Interviewer: The target is a gelsolin-like domain-containing protein from Onchocercidae, possibly just one domain of it: MCSHQAEFVVAKHVVGFMSIVMDGCIFIWIGRRKRLDTLCFAQHFREMNLIESPNSNHLIDNFTIKLNKLFPDRQVFFSSDLCIEDMSFWNELLQAVKNYVSKNEEIFGVN

The starting design is a 76-residue minibinder: MEKEIDKYEKQVDKILKKAEKEGKGSEEFIKQLSALPKSNNFKNLIDALKLFFSEKEVEKVKKIIRKLAEKLLEND

Co-folded model of the target and the binder:
């Protein structure tokens, strides 16, 4: 079990990234306020929201499924405190996560 | 304490209704969720979250997942 932190600049937003890598499971948090406002679980490319906030949106659900595609053999948890409704932000964020994972393959246990 | 339990039960009921609307929700998916509180992954997740998030935030995750699992085991 390993935890890691990073900071990303995505579409003029500065966001924190935190991950917890476990056996067959990964938790990812991305946000600004160290809050667990949403929690989404995905496995086998299906998702379920476990914590919803009044400001939650479907972009977070879609993002969680995309994270599961990046880690297809794992249970994936995604949590955030972001209230950003810009689709291009979430697309660029996903690219930033993919780049971070590829540069840190030892940490995430990917090929 | 009783107020927090009612809040989480309401959230869990909403989650279960959504799973039912999705057509049975995969039995395997529900089984994975119901087993989470007993797993080493859950224990490790909670311990790691305590290093980065406030106790209040971590308790949200812990209680909602435990309550969900309790409800799933009771119903089936």
């Amino acid at each position: 079990m390993c935890s890691h932190q990073a900071e990303f600049v995505v579409a003029k937003h500065v966001v924190g990234f935190m991950s917890i890598v476990m056996d067959g499971c990964i938790f990812i948090w991305i946000g600004r306020r160290k809050r667990l406002d949403t929690l989404c679980f995905a496995q086998h490319f299906r998702e379920m929201n476990l914590i919803e906030s009044p400001n939650s949106n479907h972009l977070i659900d879609n993002f969680t499924i995309k994270l599961n595609k990046l880690f297809p053999d794992r249970q994936v948890f995604f949590s955030s405190d972001l209230c950003i409704e810009d689709m291009s932000f979430w697309n660029e964020l996903l690219q930033a996560v993919k780049n971070y994972v590829s540069k840190n393959e030892e940490i995430f246990g990917v090929n | 304490m009783e107020k927090e339990i009612d809040k989480y039960e309401k959230q869990v009921d909403k989650i279960l209704k959504k799973a039912e609307k999705e057509g049975k929700g995969s039995e395997e998916f529900i089984k994975q969720l119901s087993a989470l509180p007993k797993s080493n992954n859950f224990k490790n997740l909670i311990d790691a979250l305590k290093l980065f998030f406030s106790e209040k935030e971590v308790e949200k995750v812990k209680k909602i997942i435990r309550k969900l699992a309790e409800k799933l085991l009771e119903n089936d």

Where do they meet?

Designer: On a largely hydrophobic face of the target's strands. Binder helix 1 touches target Met48 and Leu50, helix 2 covers Phe41 and Phe77, helix 3 lies over Ile20, Met22 and Phe27, and helix 4 reaches Leu36, Leu39 and Ile51. Every structure and outcome here is a prediction, untested by experiment.

Interviewer: What does the first step, K18R+F52H+F53W+I64W, do?

Designer: Predicted binding is weaker. In the binder, His52 gives up target Gln5 while hydrogen-bonding to Ser3, and Trp53 additionally reaches target Phe27. Arg18 has no stable partner, and Trp64 stays on target Ile51. The binder shifts and helix 1 loses contacts, perhaps to accommodate the added bulk.

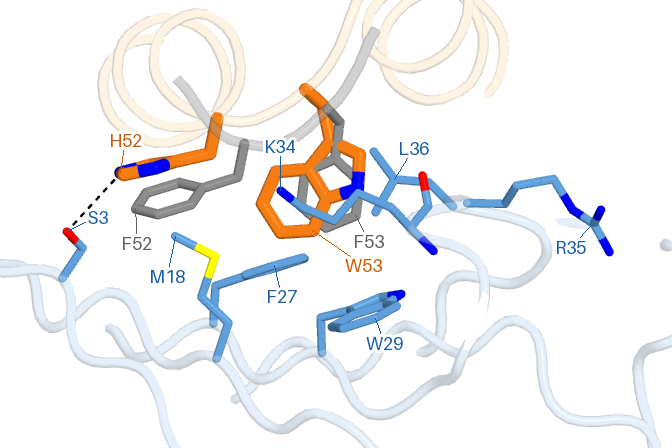
F53W and F52H near target Ser3, Met18, Phe27 and Trp29, with old side chains gray, new ones orange and the target blue. These views use one predicted model apiece and draw its polar contacts as dashes; some don't hold up in repeat predictions, and the text doesn't count them.

Interviewer: And F29I+L49K?

Designer: Computed binding drops sharply. Binder Phe29 lay across target Phe41, Gln43, Arg46, Glu47 and Met48, and binder Leu49 on target Ile20 and Phe27. Neither replacement holds a contact, and the binder docks differently. A charge probably suits that greasy patch poorly, though either mutation could be responsible.

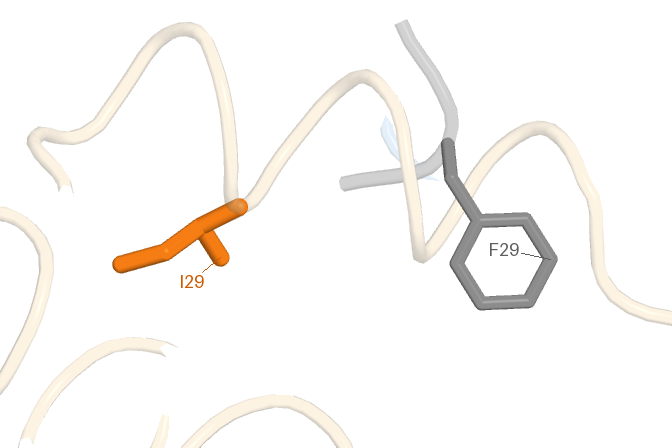
F29I, with the old binder laid onto the new pose and no target residue near enough to draw.

Interviewer: What about F52K+F53Y, where helix 3 ends?

Designer: Predicted affinity is lower. Tyr53 keeps the old ring's contacts, while Lys52 retains target Met18 but loses Ser3 and Gln5. That suggests the missing ring at 52 is the cost, though the added hydroxyl may contribute.

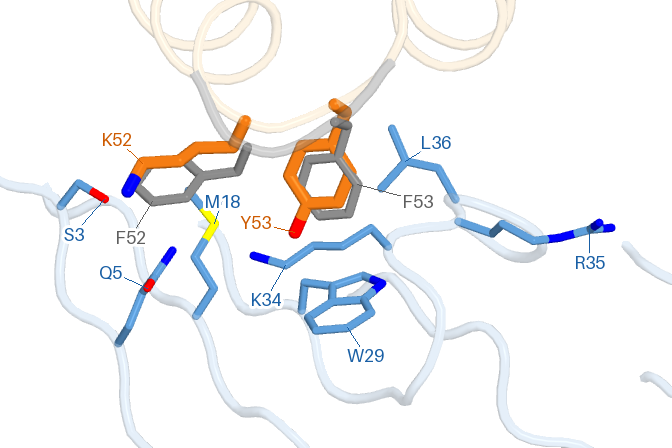
F53Y and F52K near target Ser3, Gln5, Met18 and Trp29.

Interviewer: I30L, in helix 2?

Designer: The modelled interface improves, making this the incumbent. Ile30 had no lasting target contact, and Leu30 only grazes target Met48, so contacts explain little. Leucine's greater preference for helices may help.

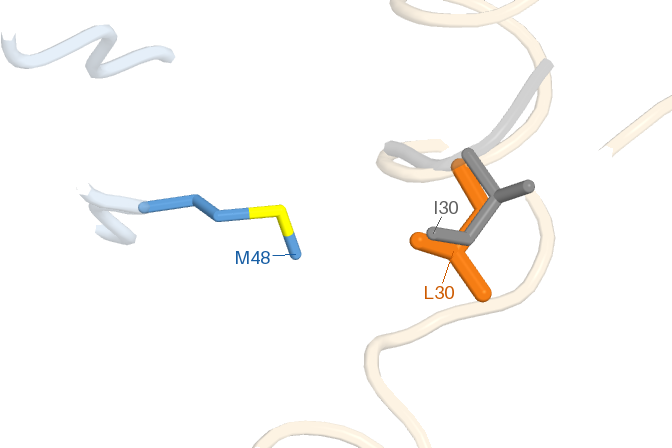
I30L beside target Met48.

Interviewer: How does Q32E+N41K+F53H+I64V fare?

Designer: Predicted binding is far weaker, and no reliable pose emerges. In the incumbent, Gln32 hydrogen-bonds to target Gln75, Asn41 to target Asp23's backbone, and Phe53 and Ile64 make nonpolar contacts. All are altered together, so none can be singled out.

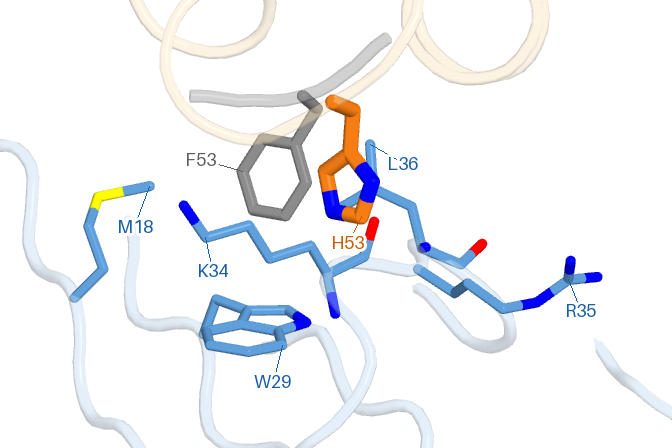
F53H, laid onto the earlier design's pose, near target Met18, Trp29 and Leu36.

Interviewer: Next is K14L+N41R+L45R+A48E.

Designer: The modelled interface deteriorates badly. Arg41 trades the backbone hydrogen bond for a salt bridge with target Asp23. Arg45 loses target Phe27 and Phe77, Glu48 only brushes target Ile20, and Leu14 finds no partner. Placing charges over hydrophobic surface plausibly costs more than the bridge returns.

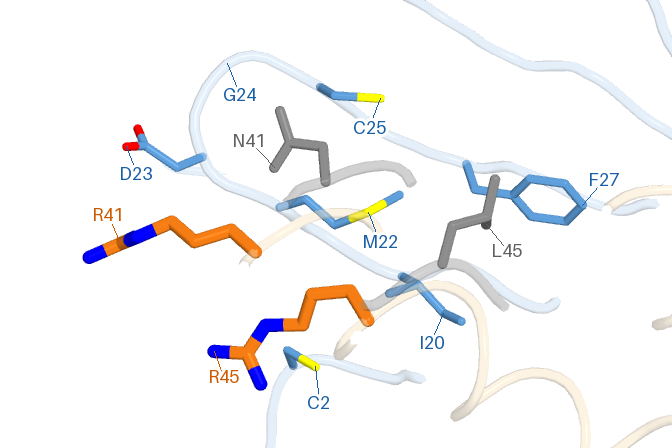
L45R and N41R near target Ile20, Met22, Asp23 and Phe27.

Interviewer: And F29L+L51E?

Designer: Computed binding goes up, and both mutations join the incumbent. Leu29 keeps the phenylalanine's partners, so a ring appears unnecessary there, and binder Leu30 settles onto target Met48. Position 51 has no steady target contact before or after. Which mutation helps is unresolved.

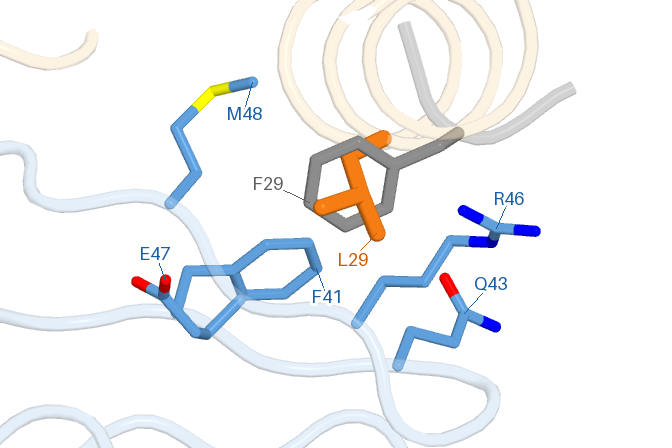
F29L against target Phe41, Gln43, Arg46, Glu47 and Met48.

Interviewer: What does L36F do in helix 2?

Designer: Predicted affinity is essentially unchanged, so the incumbent stays. The ring keeps target Phe77 and adds Cys25, while binder Ile64 loses target Leu50.

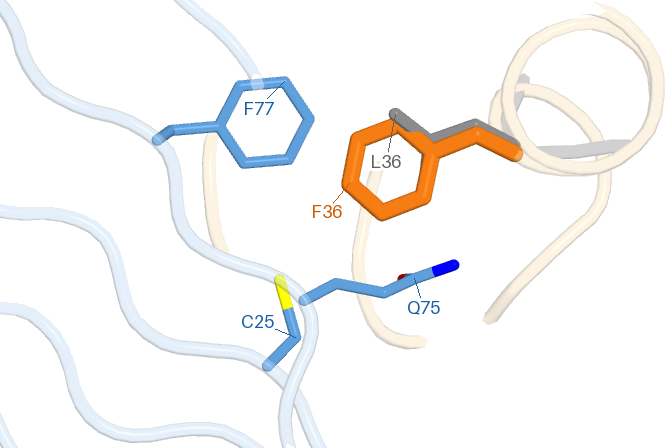
L36F near target Cys25, Gln75 and Phe77.

Interviewer: F53I+V61I?

Designer: Computed binding holds level, and the pair is not kept. Ile53, in the binder's loop, loses target Trp29, while Ile61 adds target Leu36 to its Leu39 contact. The two may offset each other.

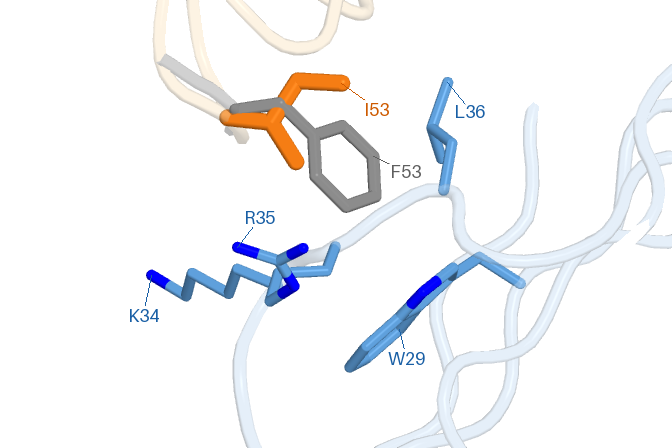
F53I near target Trp29, Lys34 and Leu36.

Interviewer: N44D, in helix 3?

Designer: The modelled interface is no better or worse, leaving the incumbent in place. Asp44 touches target Met22 as well as Met1, but its charge gains no partner.

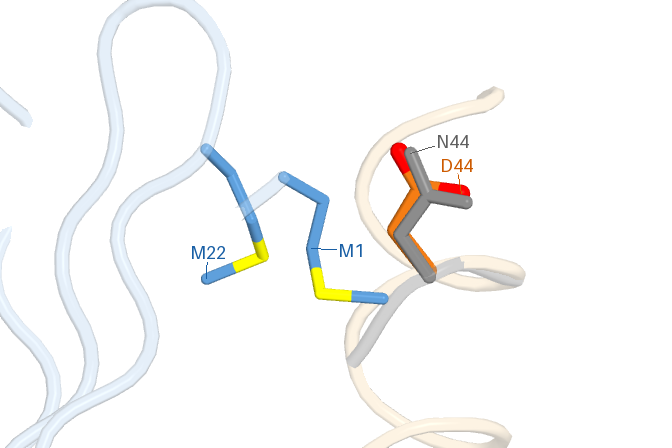
N44D beside target Met1 and Met22.

Interviewer: What happens with L30F+L49K?

Designer: Predicted affinity falls steeply, with no dependable pose. Binder Leu30 rested on target Met48, and Leu49 on target Ile20 and Phe27. Both variants carrying Lys49 fare badly, which casts suspicion on that charge, although it never appears alone.

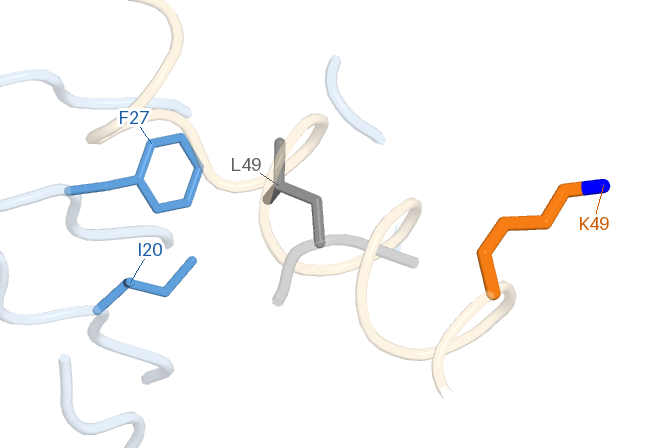
L49K, laid onto the earlier design's pose, near target Ile20 and Phe27.

Interviewer: K67L, in helix 4?

Designer: Predicted binding stays about the same, and the mutation is dropped. Neither side chain engages the target steadily.

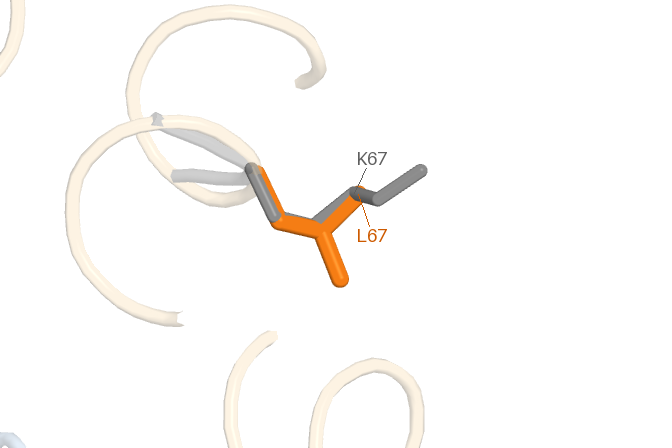
K67L, with no target residue near enough to draw.

Interviewer: And E57S, in the same helix?

Designer: Computed binding goes down. Glu57 touched target Arg35 and hydrogen-bonded to target Leu36's backbone. The shorter serine only touches Leu36, and binder Lys60 loses its salt bridge with target Asp37. Those links apparently outweigh any repulsion between Glu57 and Asp37.

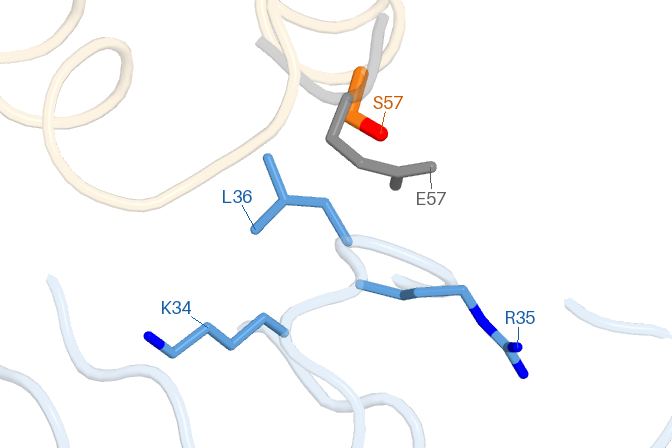
E57S near target Lys34, Arg35 and Leu36.

Interviewer: Q11R+A48Q?

Designer: There is no real change in predicted affinity, so neither is retained. Arg11 turns a hydrogen bond with target Glu52 into a salt bridge, and Gln48 bonds to target Ser3's backbone. Such polar contacts may merely replace bonds to water.

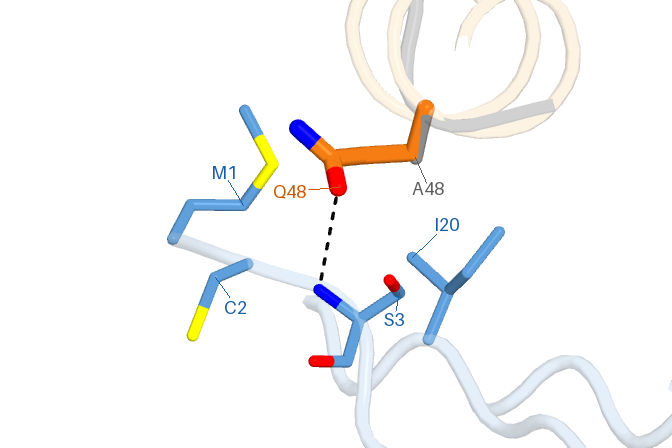
A48Q near target Met1, Cys2, Ser3 and Ile20.

Interviewer: What about K24P+Q32S+L36F+N44K?

Designer: Predicted binding is stronger, and this becomes the incumbent. Ser32 hydrogen-bonds to target Gln43, where Gln32 bonded to Gln75. Lys44 leaves target Met1 for Met22 and a salt bridge with Asp23. Phe36 again adds target Cys25, and Pro24 makes no stable contact. L36F alone was neutral, so the gain probably involves the others or their combination.

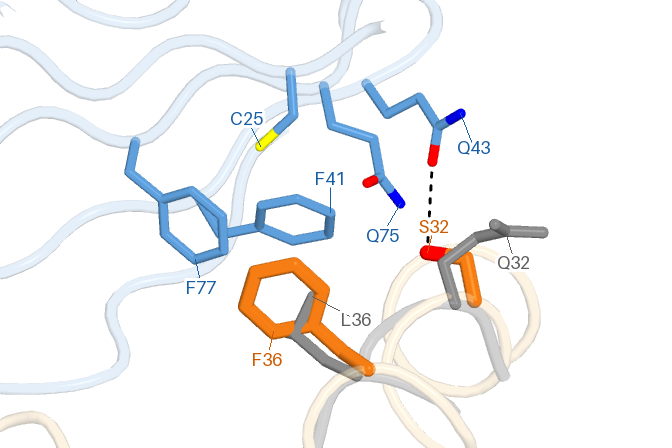
Q32S and L36F near target Cys25, Gln43, Gln75 and Phe77.

Interviewer: Then K18E+L29A+F36H+E57L?

Designer: Computed binding plunges. Glu18 loses target Met48, Ala29 keeps only target Gln43, and His36 leaves target Cys25 and Phe77. Leu57 cannot make the side-chain hydrogen bond to target Leu36. Several anchors go together, so the blame cannot be divided.

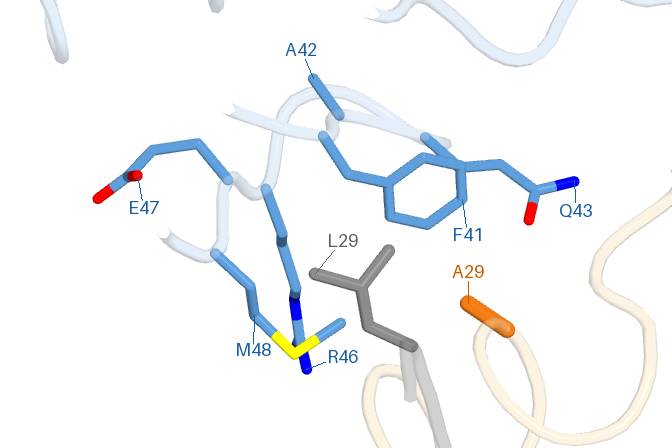
L29A near target Phe41, Gln43, Arg46 and Met48.

Interviewer: L33N+E57F?

Designer: The modelled interface deteriorates greatly. Asn33 keeps target Phe41 but loses Phe77, putting an amide on aromatic surface. Phe57 still touches target Arg35 and Leu36, but neither it nor binder Lys60 bonds to Leu36's backbone. Both losses plausibly matter.

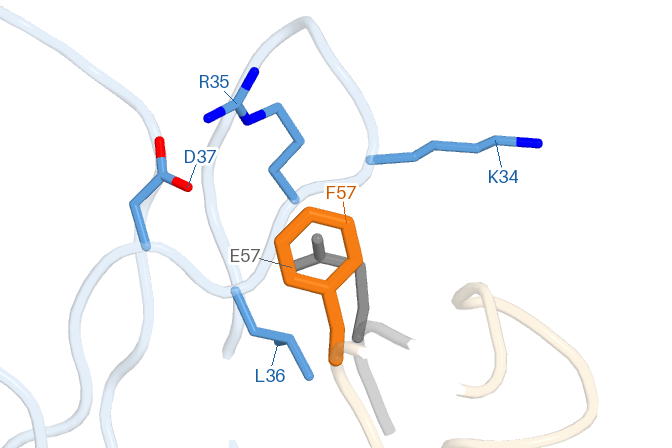
E57F near target Arg35, Leu36 and Asp37.

Interviewer: How about S26A+L30Y+V61A+I64V?

Designer: Predicted affinity is much lower. Ala61 scarcely reaches target Leu36 and Leu39, and Val64 moves from target Ile51 to Leu50. Tyr30 stays on target Met48, and position 26 remains marginal. Thinner packing under helix 4 is a likely cause, though the bulky tyrosine could contribute.

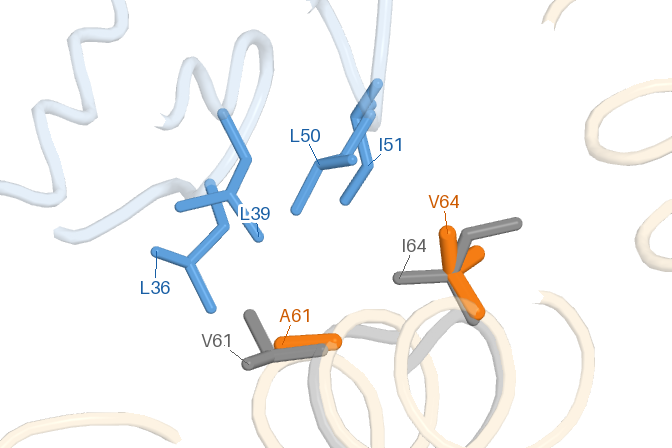
V61A and I64V near target Leu36, Leu39, Leu50 and Ile51.

Interviewer: And S32L?

Designer: Predicted binding weakens. Leucine touches target Gln43 but cannot make serine's hydrogen bond, and binder Lys18 and Lys60 also lose contacts. This spot seems to prefer a polar partner.

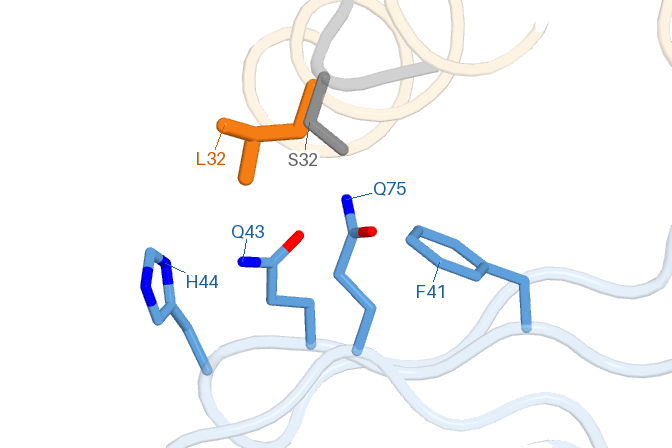
S32L near target Phe41, Gln43 and Gln75.

Interviewer: Which design comes out best?

Designer: The one carrying K24P+F29L+I30L+Q32S+L36F+N44K+L51E. Its predicted binding is far stronger than the start's, and its interface is modelled with confidence: MEKEIDKYEKQVDKILKKAEKEGPGSEELLKSLSAFPKSNNFKKLIDALKEFFSEKEVEKVKKIIRKLAEKLLEND

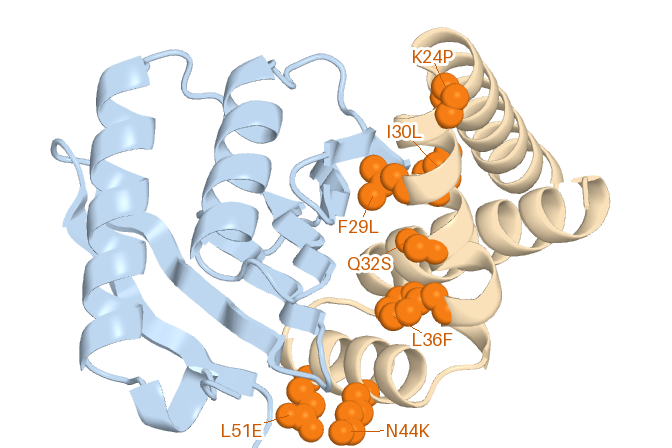
The final complex, with the target pale blue, the binder pale orange and side chains differing from the start as orange spheres.

Interviewer: So what does this target want from a binder?

Designer: The predictions favor a hydrophobic center. That means binder leucines at 29, 30 and 33 over target Met48, Phe41 and Phe77, leucine or phenylalanine at 36, and leucines at 45 and 49 over target Phe27. Binder Phe52 and a nonpolar residue at 53 continue that surface, while Val61 and Ile64 cover target Leu39 and Ile51.

Around it, they favor specific polar links: Ser32 to target Gln43, Asn41 and Lys44 to target Asp23, and Glu57 and Lys60 to target Leu36's backbone. They disfavor charges at 45 and 49, shrinking the hydrophobic anchors, and removing the hydrogen bonds at 32 and 57. Only the last of those warnings rests on single mutations; the others are inferred from combined changes.